# Reading a minibinder interface through its substitutions

The target is an Activator of Hsp90 ATPase homologue 1/2-like C-terminal domain-containing protein from Actinomycetota: MSTTAVEAIRKTVLVDFTPAEAFDLFTARIASWWPVRTHSYGGDDVTSVVLEPRVGGRLYEVTDKGEQDWGSVLAWEPPHRLLLDWQIGEACGTEVEVTFEPEGPGARVVLEHRGFGESDPRERYAGGWDVVLAPFVESASKKD

The starting design is an 89-residue minibinder: SKIRLGDVEVDDDNIDEAAEEIADQIIEFVKEHGKDANRDVRPKYMFPGFPGDLEDAEKFVDIVEKYIKTGNEEELYRDLRKLLEKLLQ

Modelled complex:
């Protein structure tokens, strides 16, 4: 008898950036928009958030006291797809997939967080992703 | 309506008790960790998820930071209860 899989969290946002620009913003420039004051271990002490651009790369925050991992890269397929092993808290052992596809002059970005067990507090993470993605969309909404 | 903050479930029926429990957790955490407490508080309450928007999450951080600076337990309780009321709406 297989365990019934819990439905994945799926968020879709539309951004003004092209898929390549949005992929770069989400990955190489993650520190420019991620809400570290609330959604990190170090808060205001965080000096950087780094996503290493390769399979097996790390996603981690940096403070003056060192590094703290958030996860690792399972798939690196720029500009269209990123897959992360998510290692934070009660979500440890889950996966976050982010895809970037053309939508008019911009991009349709889909985040899917999956692999929750039936006892996991999935609903808290759904709200958390809305909080995190809001500054991403804001950062991706104006071209200069 | 019902929310969860850290390991505490909150609803209209238990809001006073929930605010006291969350306040007690924060007080105990500060007793153990002092000024460094905030580095460990965020993963408990924010960073698997927070049941509000970013402004609400920042308000929770402000409440905890104020308590770390002042030690005012009654103010901590009142601030948390007010935030929980907003989150339950």
């Amino acid at each position: 008898m297989s365990t019934t899989a819990v439905e994945a969290i799926r968020k879709t946002v539309l951004v003004d950036f092209t898929p390549a620009e949005a992929f770069d913003l989400f990955t190489a420039r993650i520190a420019s928009w991620w809400p570290v004051r609330t959604h990190s271990y170090g808060g205001d002490d965080v000096t950087s958030v780094v996503l290493e651009p390769r399979v097996g790369g790390r996603l981690y925050e940096v403070t003056d006291k060192g590094e703290q991992d958030w996860g690792s890269v399972l798939a690196w397929e720029p500009p269209h797809r990123l897959l992360l092993d998510w290692q934070i808290g009660e979500a440890c052992g889950t996966e976050v997939e982010v895809t970037f596809e053309p939508e008019g002059p911009g991009a349709r970005v889909v985040l899917e967080h999956r692999g929750f067990g039936e006892s996991d507090p999935r609903e808290r993470y759904a709200g958390g992703w809305d909080v995190v993605l809001a500054p991403f969309v804001e950062s991706a909404s104006k071209k200069d | 309506s019902k929310i969860r903050l850290g390991d505490v479930e909150v609803d209209d029926d238990n809001i006073d008790e929930a605010a006291e429990e969350i306040a007690d957790q924060i007080i105990e955490f500060v007793k153990e960790h002092g000024k460094d407490a905030n580095r460990d508080v965020r993963p408990k309450y924010m960073f698997p998820g927070f049941p509000g928007d970013l402004e609400d999450a920042e308000k929770f951080v402000d409440i905890v930071e104020k308590y770390i600076k002042t030690g005012n337990e009654e103010e901590l309780y009142r601030d948390l209860r007010k935030l929980l009321e907003k989150l339950l709406q």

The site centres on a target loop that includes Arg37, Thr38, His39, Ser40, Tyr41 and Asp44. Nearby lie Ile88 and a helical stretch carrying Arg124, Tyr125 and Val131. Nothing here is measured: all structures and binding effects are computed predictions.

Each step alters the incumbent, the best design so far. Substitutions are always in the binder.

## 1. Ala57 to Val, Glu58 to Leu

Both original residues sit in helix 3, against target Thr38. Is this pair of substitutions likely to make the binder stickier?

No, likely far less sticky. The complex can no longer be modelled with confidence. Added hydrophobic bulk may crowd Thr38, though neither substitution can be blamed individually.

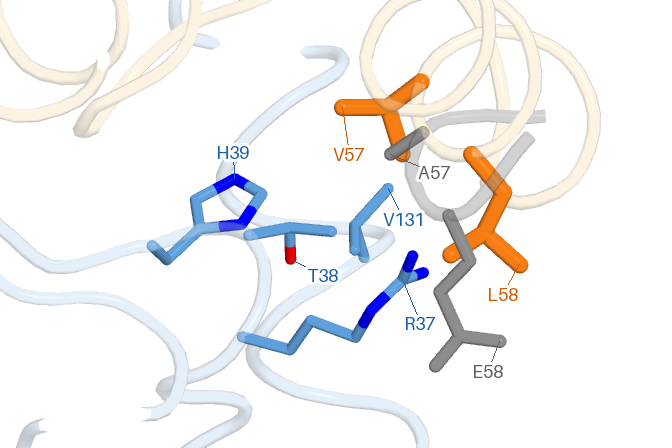
Ala57 to Val and Glu58 to Leu near target Arg37, Thr38, His39 and Val131, with old side chains gray, new ones orange and target residues blue. In every panel, a dashed line is a polar contact in that particular model; a bond that most other predictions lack is treated as absent in the text.

## 2. Phe47 to Gln

Phe47, in helix 2, contacts target His39, Ser40, Tyr41, Trp70 and Ile88. Would glutamine strengthen the grip?

No, the predicted grip weakens sharply, and no reliable pose emerges. A flexible, polar amide probably cannot replace a flat, nonpolar ring in this largely aromatic pocket.

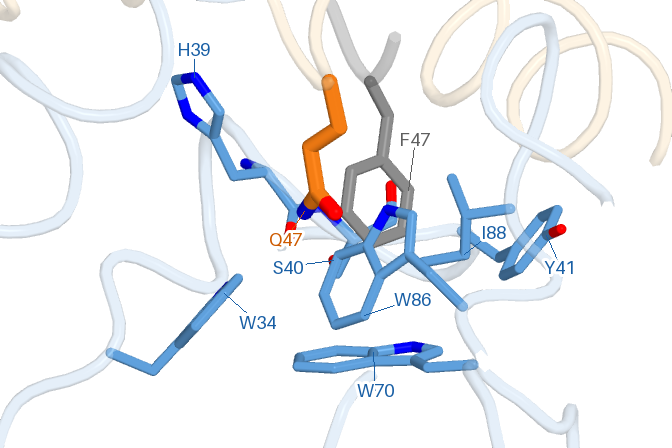
Phe47 to Gln among target His39, Ser40, Tyr41, Trp70 and Ile88.

## 3. Pro48 to Ser

Pro48 lies in the loop after helix 2, touching target Tyr125. Is the serine variant predicted to improve on the incumbent?

Yes, it is an improvement and becomes the incumbent. Serine keeps the Tyr125 contact, so the contacts alone do not explain the gain. A small residue without proline's backbone constraint may let the loop settle more comfortably.

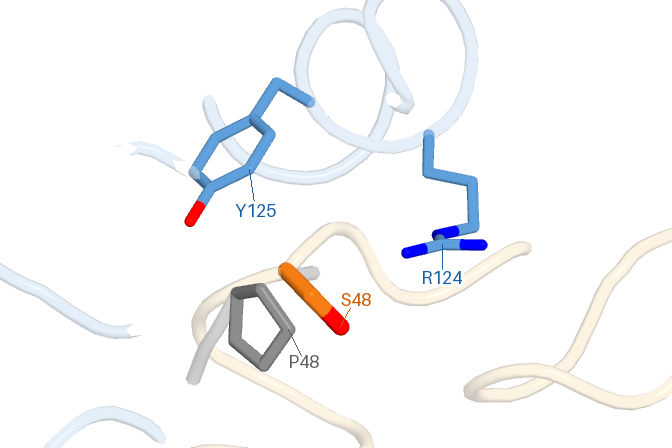
Pro48 to Ser beside target Arg124 and Tyr125.

## 4. Ser48 to Phe, Glu65 to Asp

Ser48 touches target Tyr125. Glu65, in helix 3, forms a salt bridge with target Arg37 and lies near the like-charged Asp44. Are these substitutions likely to make the binder stickier?

No, likely less sticky. Phe48 reaches a hydrophobic patch including target Trp34, Trp86 and Trp129, and makes a backbone hydrogen bond with Tyr125. However, Asp65 has no lasting contact, and binder Arg42 leaves Thr38. The new packing may come at the expense of the hold on the target loop.

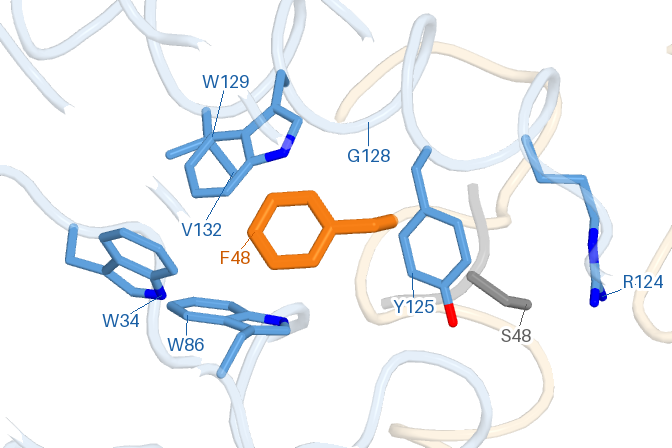
Ser48 to Phe near target Trp34, Trp86, Tyr125 and Trp129, with the old binder laid onto the new pose.

## 5. Met46 to Thr, Asp62 to Gln

Met46, in helix 2, rests on target Thr38 and His39, while Asp62, in helix 3, forms a salt bridge with Arg37. Would this pair strengthen the grip?

No, predicted binding stays roughly where it was, and the incumbent stands. Thr46 and binder Phe47 gain hydrogen bonds to the target loop. Meanwhile Gln62 only grazes Arg37, binder Arg42 loses its bond to the Arg37 backbone, and binder Arg4 leaves Arg124. Gains and losses may cancel.

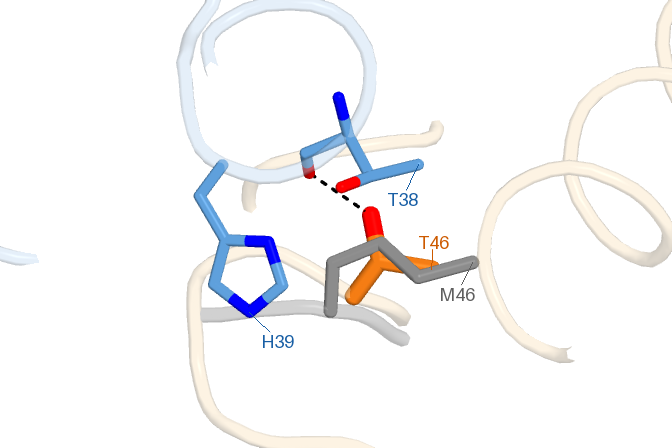
Met46 to Thr beside target Thr38 and His39.

## 6. Asn38 to Val

The binder's Asn38, in helix 2, only brushes target Tyr41. Is valine predicted to be an improvement?

No, it is a step backward. Val38 makes no lasting target contact. So faint a lost contact explains little, and the cost may lie within the binder, since branched valine tends to suit helices poorly.

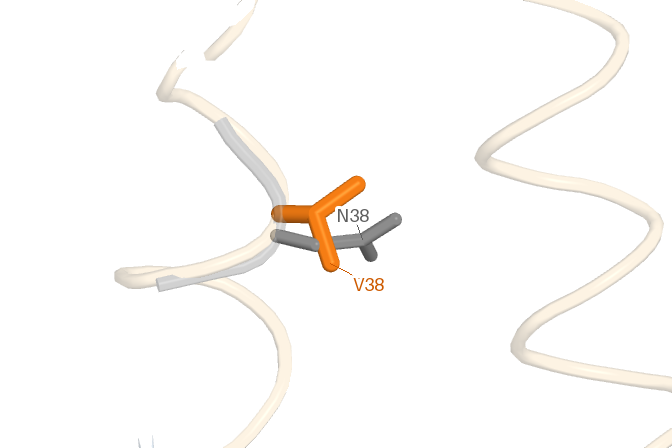
Asn38 to Val, with no target residue close enough to be drawn.

## 7. Pro43 to Glu, Asp53 to Ser, Lys82 to Glu

Pro43, in helix 2, lies against target Tyr41. Asp53, in a loop, grazes Val131, and Lys82, in helix 4, has no steady target contact. Is this trio likely to make the binder stickier?

Yes, likely stickier, and all three are carried forward. Their own contacts hardly change. Elsewhere, binder Arg42 trades its backbone partner Arg37 for Ser40, Leu54 gains target Pro135, and Phe47 loses Trp70. Removing a helical proline may help the binder reseat, but no substitution can take sole credit.

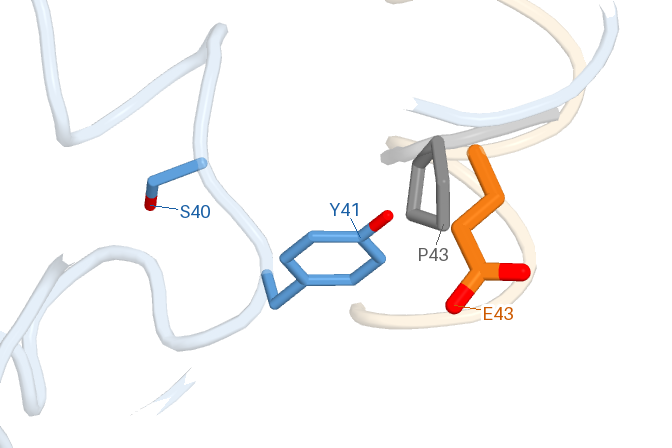
Pro43 to Glu beside target Ser40 and Tyr41.

## 8. Arg42 to Glu, Phe47 to Tyr

Arg42, in helix 2, touches target Thr38 and Gly43 and hydrogen-bonds to the backbone of Ser40 and Tyr41. Phe47 sits against His39, Ser40, Tyr41 and Ile88. Would these substitutions strengthen the grip?

No, the predicted grip is far weaker, with no trustworthy pose. Glutamate's side chain cannot donate hydrogen bonds as arginine's does, and tyrosine brings a hydroxyl that the pocket may not accommodate. Either or both could be responsible.

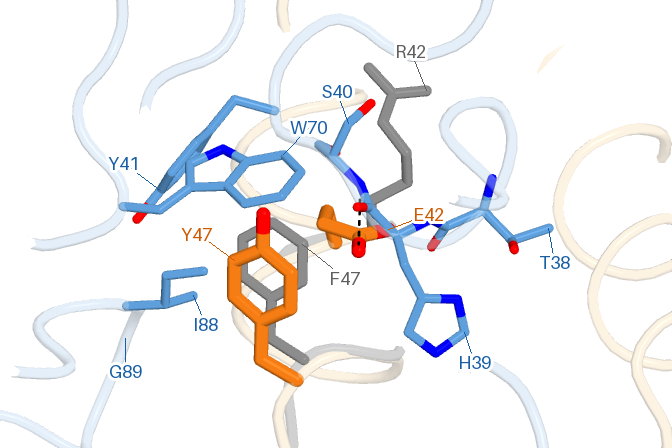
Arg42 to Glu and Phe47 to Tyr near target Thr38, His39, Ser40, Tyr41 and Ile88.

## 9. Arg4 to Glu, Ser48 to His

Arg4, in strand 1, leans on target Arg124 despite their shared charge. In the incumbent, Ser48 now hydrogen-bonds to Arg124. Is this variant predicted to be an improvement?

No, it is a large step backward. Glu4 forms no salt bridge or other steady contact. His48 touches target Ile88 and Tyr125 and makes a backbone hydrogen bond with the latter, so both positions abandon Arg124. Together with step 4, this hints that a ring at 48 shifts the binder unfavorably, though neither ring is tested alone.

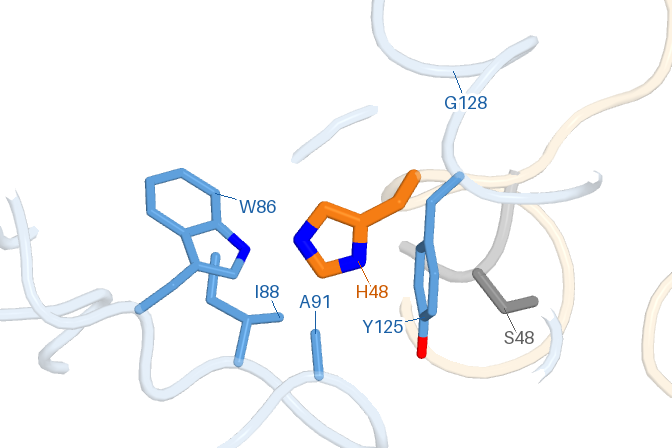
Ser48 to His near target Trp86, Ile88 and Tyr125, with the old binder laid onto the new pose.

## 10. Arg42 to His, Leu54 to Val

Arg42 bonds to the backbone of target Ser40 and Tyr41. Leu54, in helix 3, covers target Pro35, Val131 and Pro135. Is this pair likely to make the binder stickier?

No, likely much less sticky. His42 bonds to the backbone of Thr38 and Ser40 but misses Tyr41 and Gly43, and Val54 merely skims Val131. New backbone bonds from binder Met46 and Ser48 do not compensate. Both replacements probably lack the necessary reach.

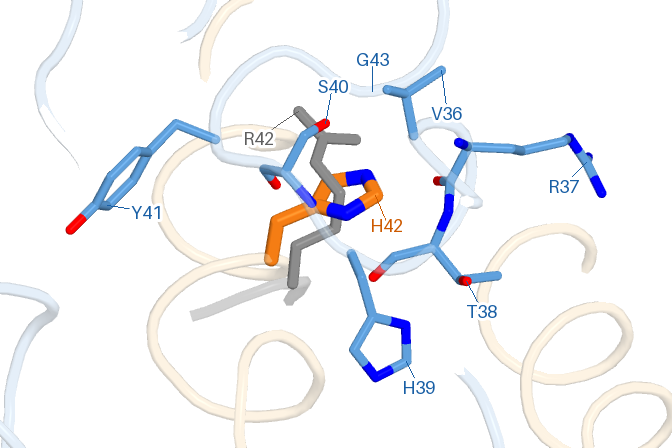
Arg42 to His beside target Thr38, Ser40, Tyr41 and Gly43.

## 11. Arg4 to Ile

Arg4 lies against target Arg124, positive beside positive. Would isoleucine strengthen the grip?

No, predicted binding is about unchanged, and the incumbent stays. Ile4 keeps the packing and removes the like-charge pairing, suggesting that this repulsion costs little.

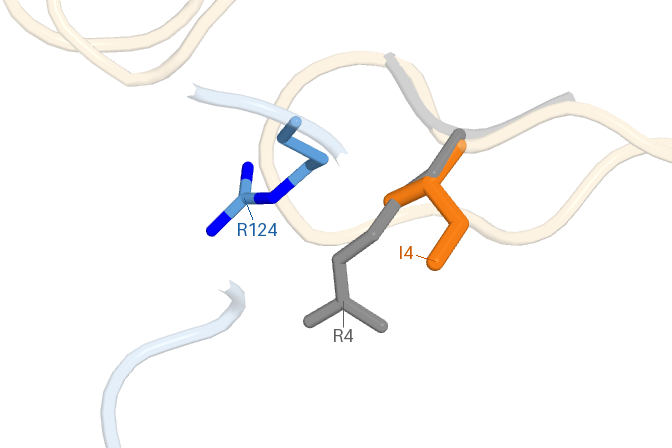
Arg4 to Ile beside target Arg124.

## 12. Asp13 to Glu, Val61 to Met

Asp13 is a loop residue with no steady target contact. Val61, in helix 3, touches target Thr38. Is this variant predicted to improve on the incumbent?

Yes, it improves and becomes the incumbent. Glu13 stays clear of the target and Met61 only brushes Arg37 and Thr38, but the backbone of binder Glu58 gains a hydrogen bond to Arg37. Flexible methionine may let the helix sit better, although the two substitutions are not separated.

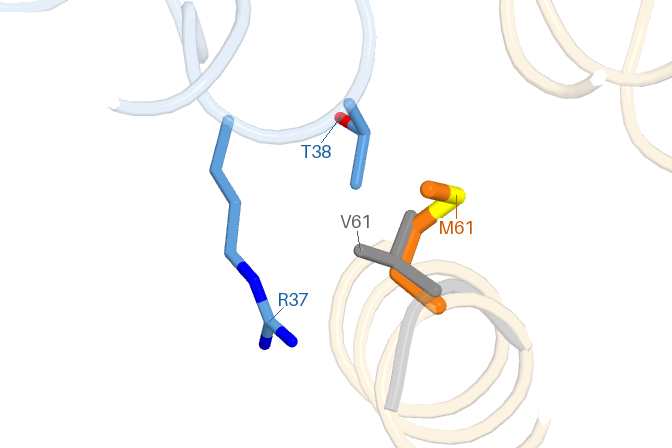
Val61 to Met beside target Arg37 and Thr38.

## 13. Leu54 to Asn

Leu54 spans the nonpolar patch of target Pro35, Val131 and Pro135. Is asparagine likely to make the binder stickier?

No, likely far less sticky. Asn54 touches Val131 and hydrogen-bonds to its backbone but loses both prolines. Binder Ser48 gains a backbone bond with Tyr125, while Glu58 loses its bond to Arg37. As with valine in step 10, the patch seems to need leucine's hydrophobic reach.

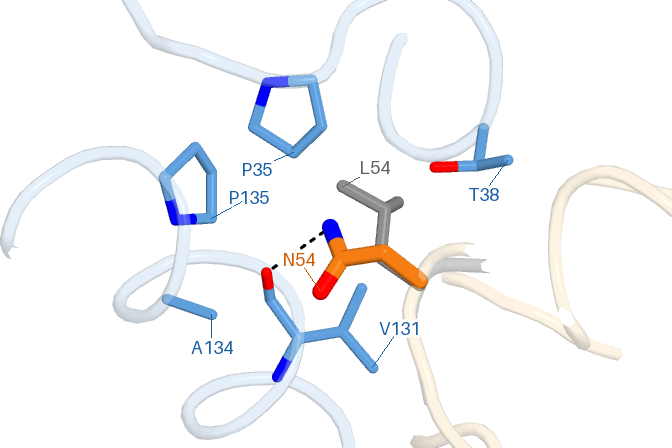
Leu54 to Asn near target Pro35, Val131 and Pro135.

## 14. Glu65 to Arg

Glu65 pairs with target Arg37 but sits near the negative Asp44. Would reversing its charge strengthen the grip?

No, the predicted grip weakens. Arg65 puts a positive charge beside Arg37, and both the salt bridge and the bond from binder Glu58 disappear. Complementing Arg37 apparently matters more than avoiding Asp44.

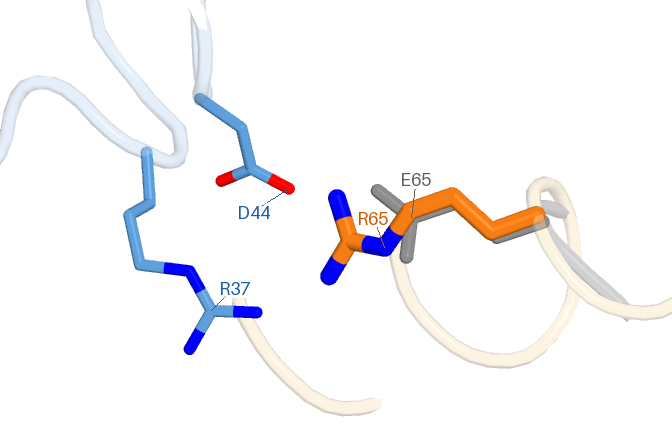
Glu65 to Arg near target Arg37 and Asp44.

## 15. Arg42 to Pro, Ala57 to Ser, Glu65 to Lys

Arg42 bonds to the target loop's backbone, Ala57 touches Thr38, and Glu65 pairs with Arg37. Is this triple variant predicted to be an improvement?

No, it is a large step backward. Pro42 and Ser57 both touch Thr38, but the hydrogen bonds from position 42 are gone. Lys65 pairs with target Asp44 while facing the like-charged Arg37. Binder Arg39 leaves Tyr41 and Gln68 for Asp45, and Glu58 loses Arg37. The new salt bridges seem a poor exchange for the original network.

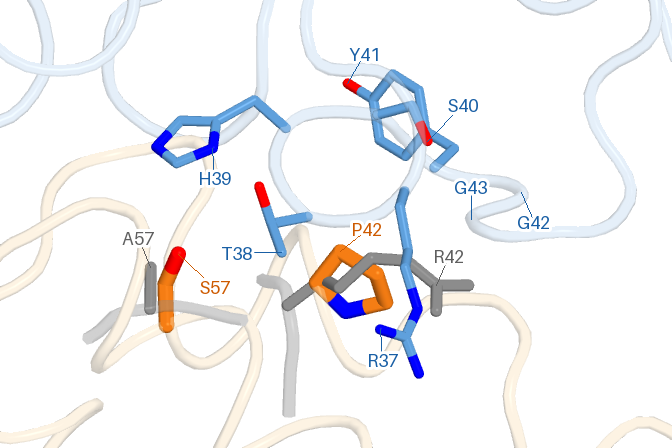
Arg42 to Pro and Ala57 to Ser along the target loop from Arg37 to Gly43.

## 16. Arg42 to Glu, Glu65 to Asp

Arg42 holds the backbone of target Ser40 and Tyr41, and Glu65 holds Arg37. Is this pair likely to make the binder stickier?

No, likely much less sticky. Asp65 keeps the salt bridge this time, and binder Asp36 gains one with target Lys65. Glu42 touches the loop without hydrogen-bonding to it, while binder Met46 loses His39 and Glu58 loses Arg37. Losing arginine is the likelier cause, since every variant lacking it fares far worse, though always with other substitutions.

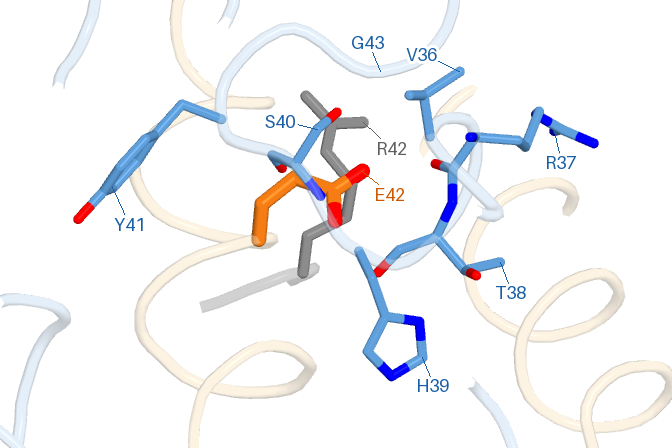
Arg42 to Glu beside target Thr38, Ser40, Tyr41 and Gly43.

## What the predictions favor

The best design is the incumbent from step 12, which carries Asp13 to Glu, Pro43 to Glu, Pro48 to Ser, Asp53 to Ser, Val61 to Met and Lys82 to Glu. It is predicted to bind far better than the start, with a confidently modelled interface.

Its sequence is: SKIRLGDVEVDDENIDEAAEEIADQIIEFVKEHGKDANRDVREKYMFSGFPGSLEDAEKFMDIVEKYIKTGNEEELYRDLRELLEKLLQ

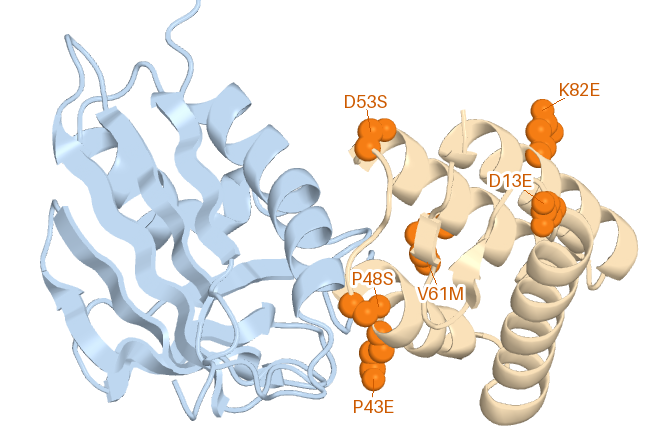
The final complex, with the target pale blue, the binder pale orange and side chains that differ from the start as orange spheres.

The predictions favor a binder that holds the target loop closely. That means phenylalanine at binder position 47 against His39, Tyr41 and Ile88, and arginine at 42 for the Ser40 and Tyr41 backbone. Acidic residues at 62 and 65 complement target Arg37, with the clearer evidence at 65. Leucine at 54 covers the nonpolar patch around Val131. Small residues appear to suit 48 and 57, while position 4 tolerates isoleucine and 46 and 62 can change together at little cost.

The predictions argue against polar replacements at 47 or 54, positive charge at 65 and valine at 38. Less certainly, they disfavor replacing Arg42, placing rings at 48 and adding bulk at 57 and 58. New contacts seldom appear to pay when they displace these anchors.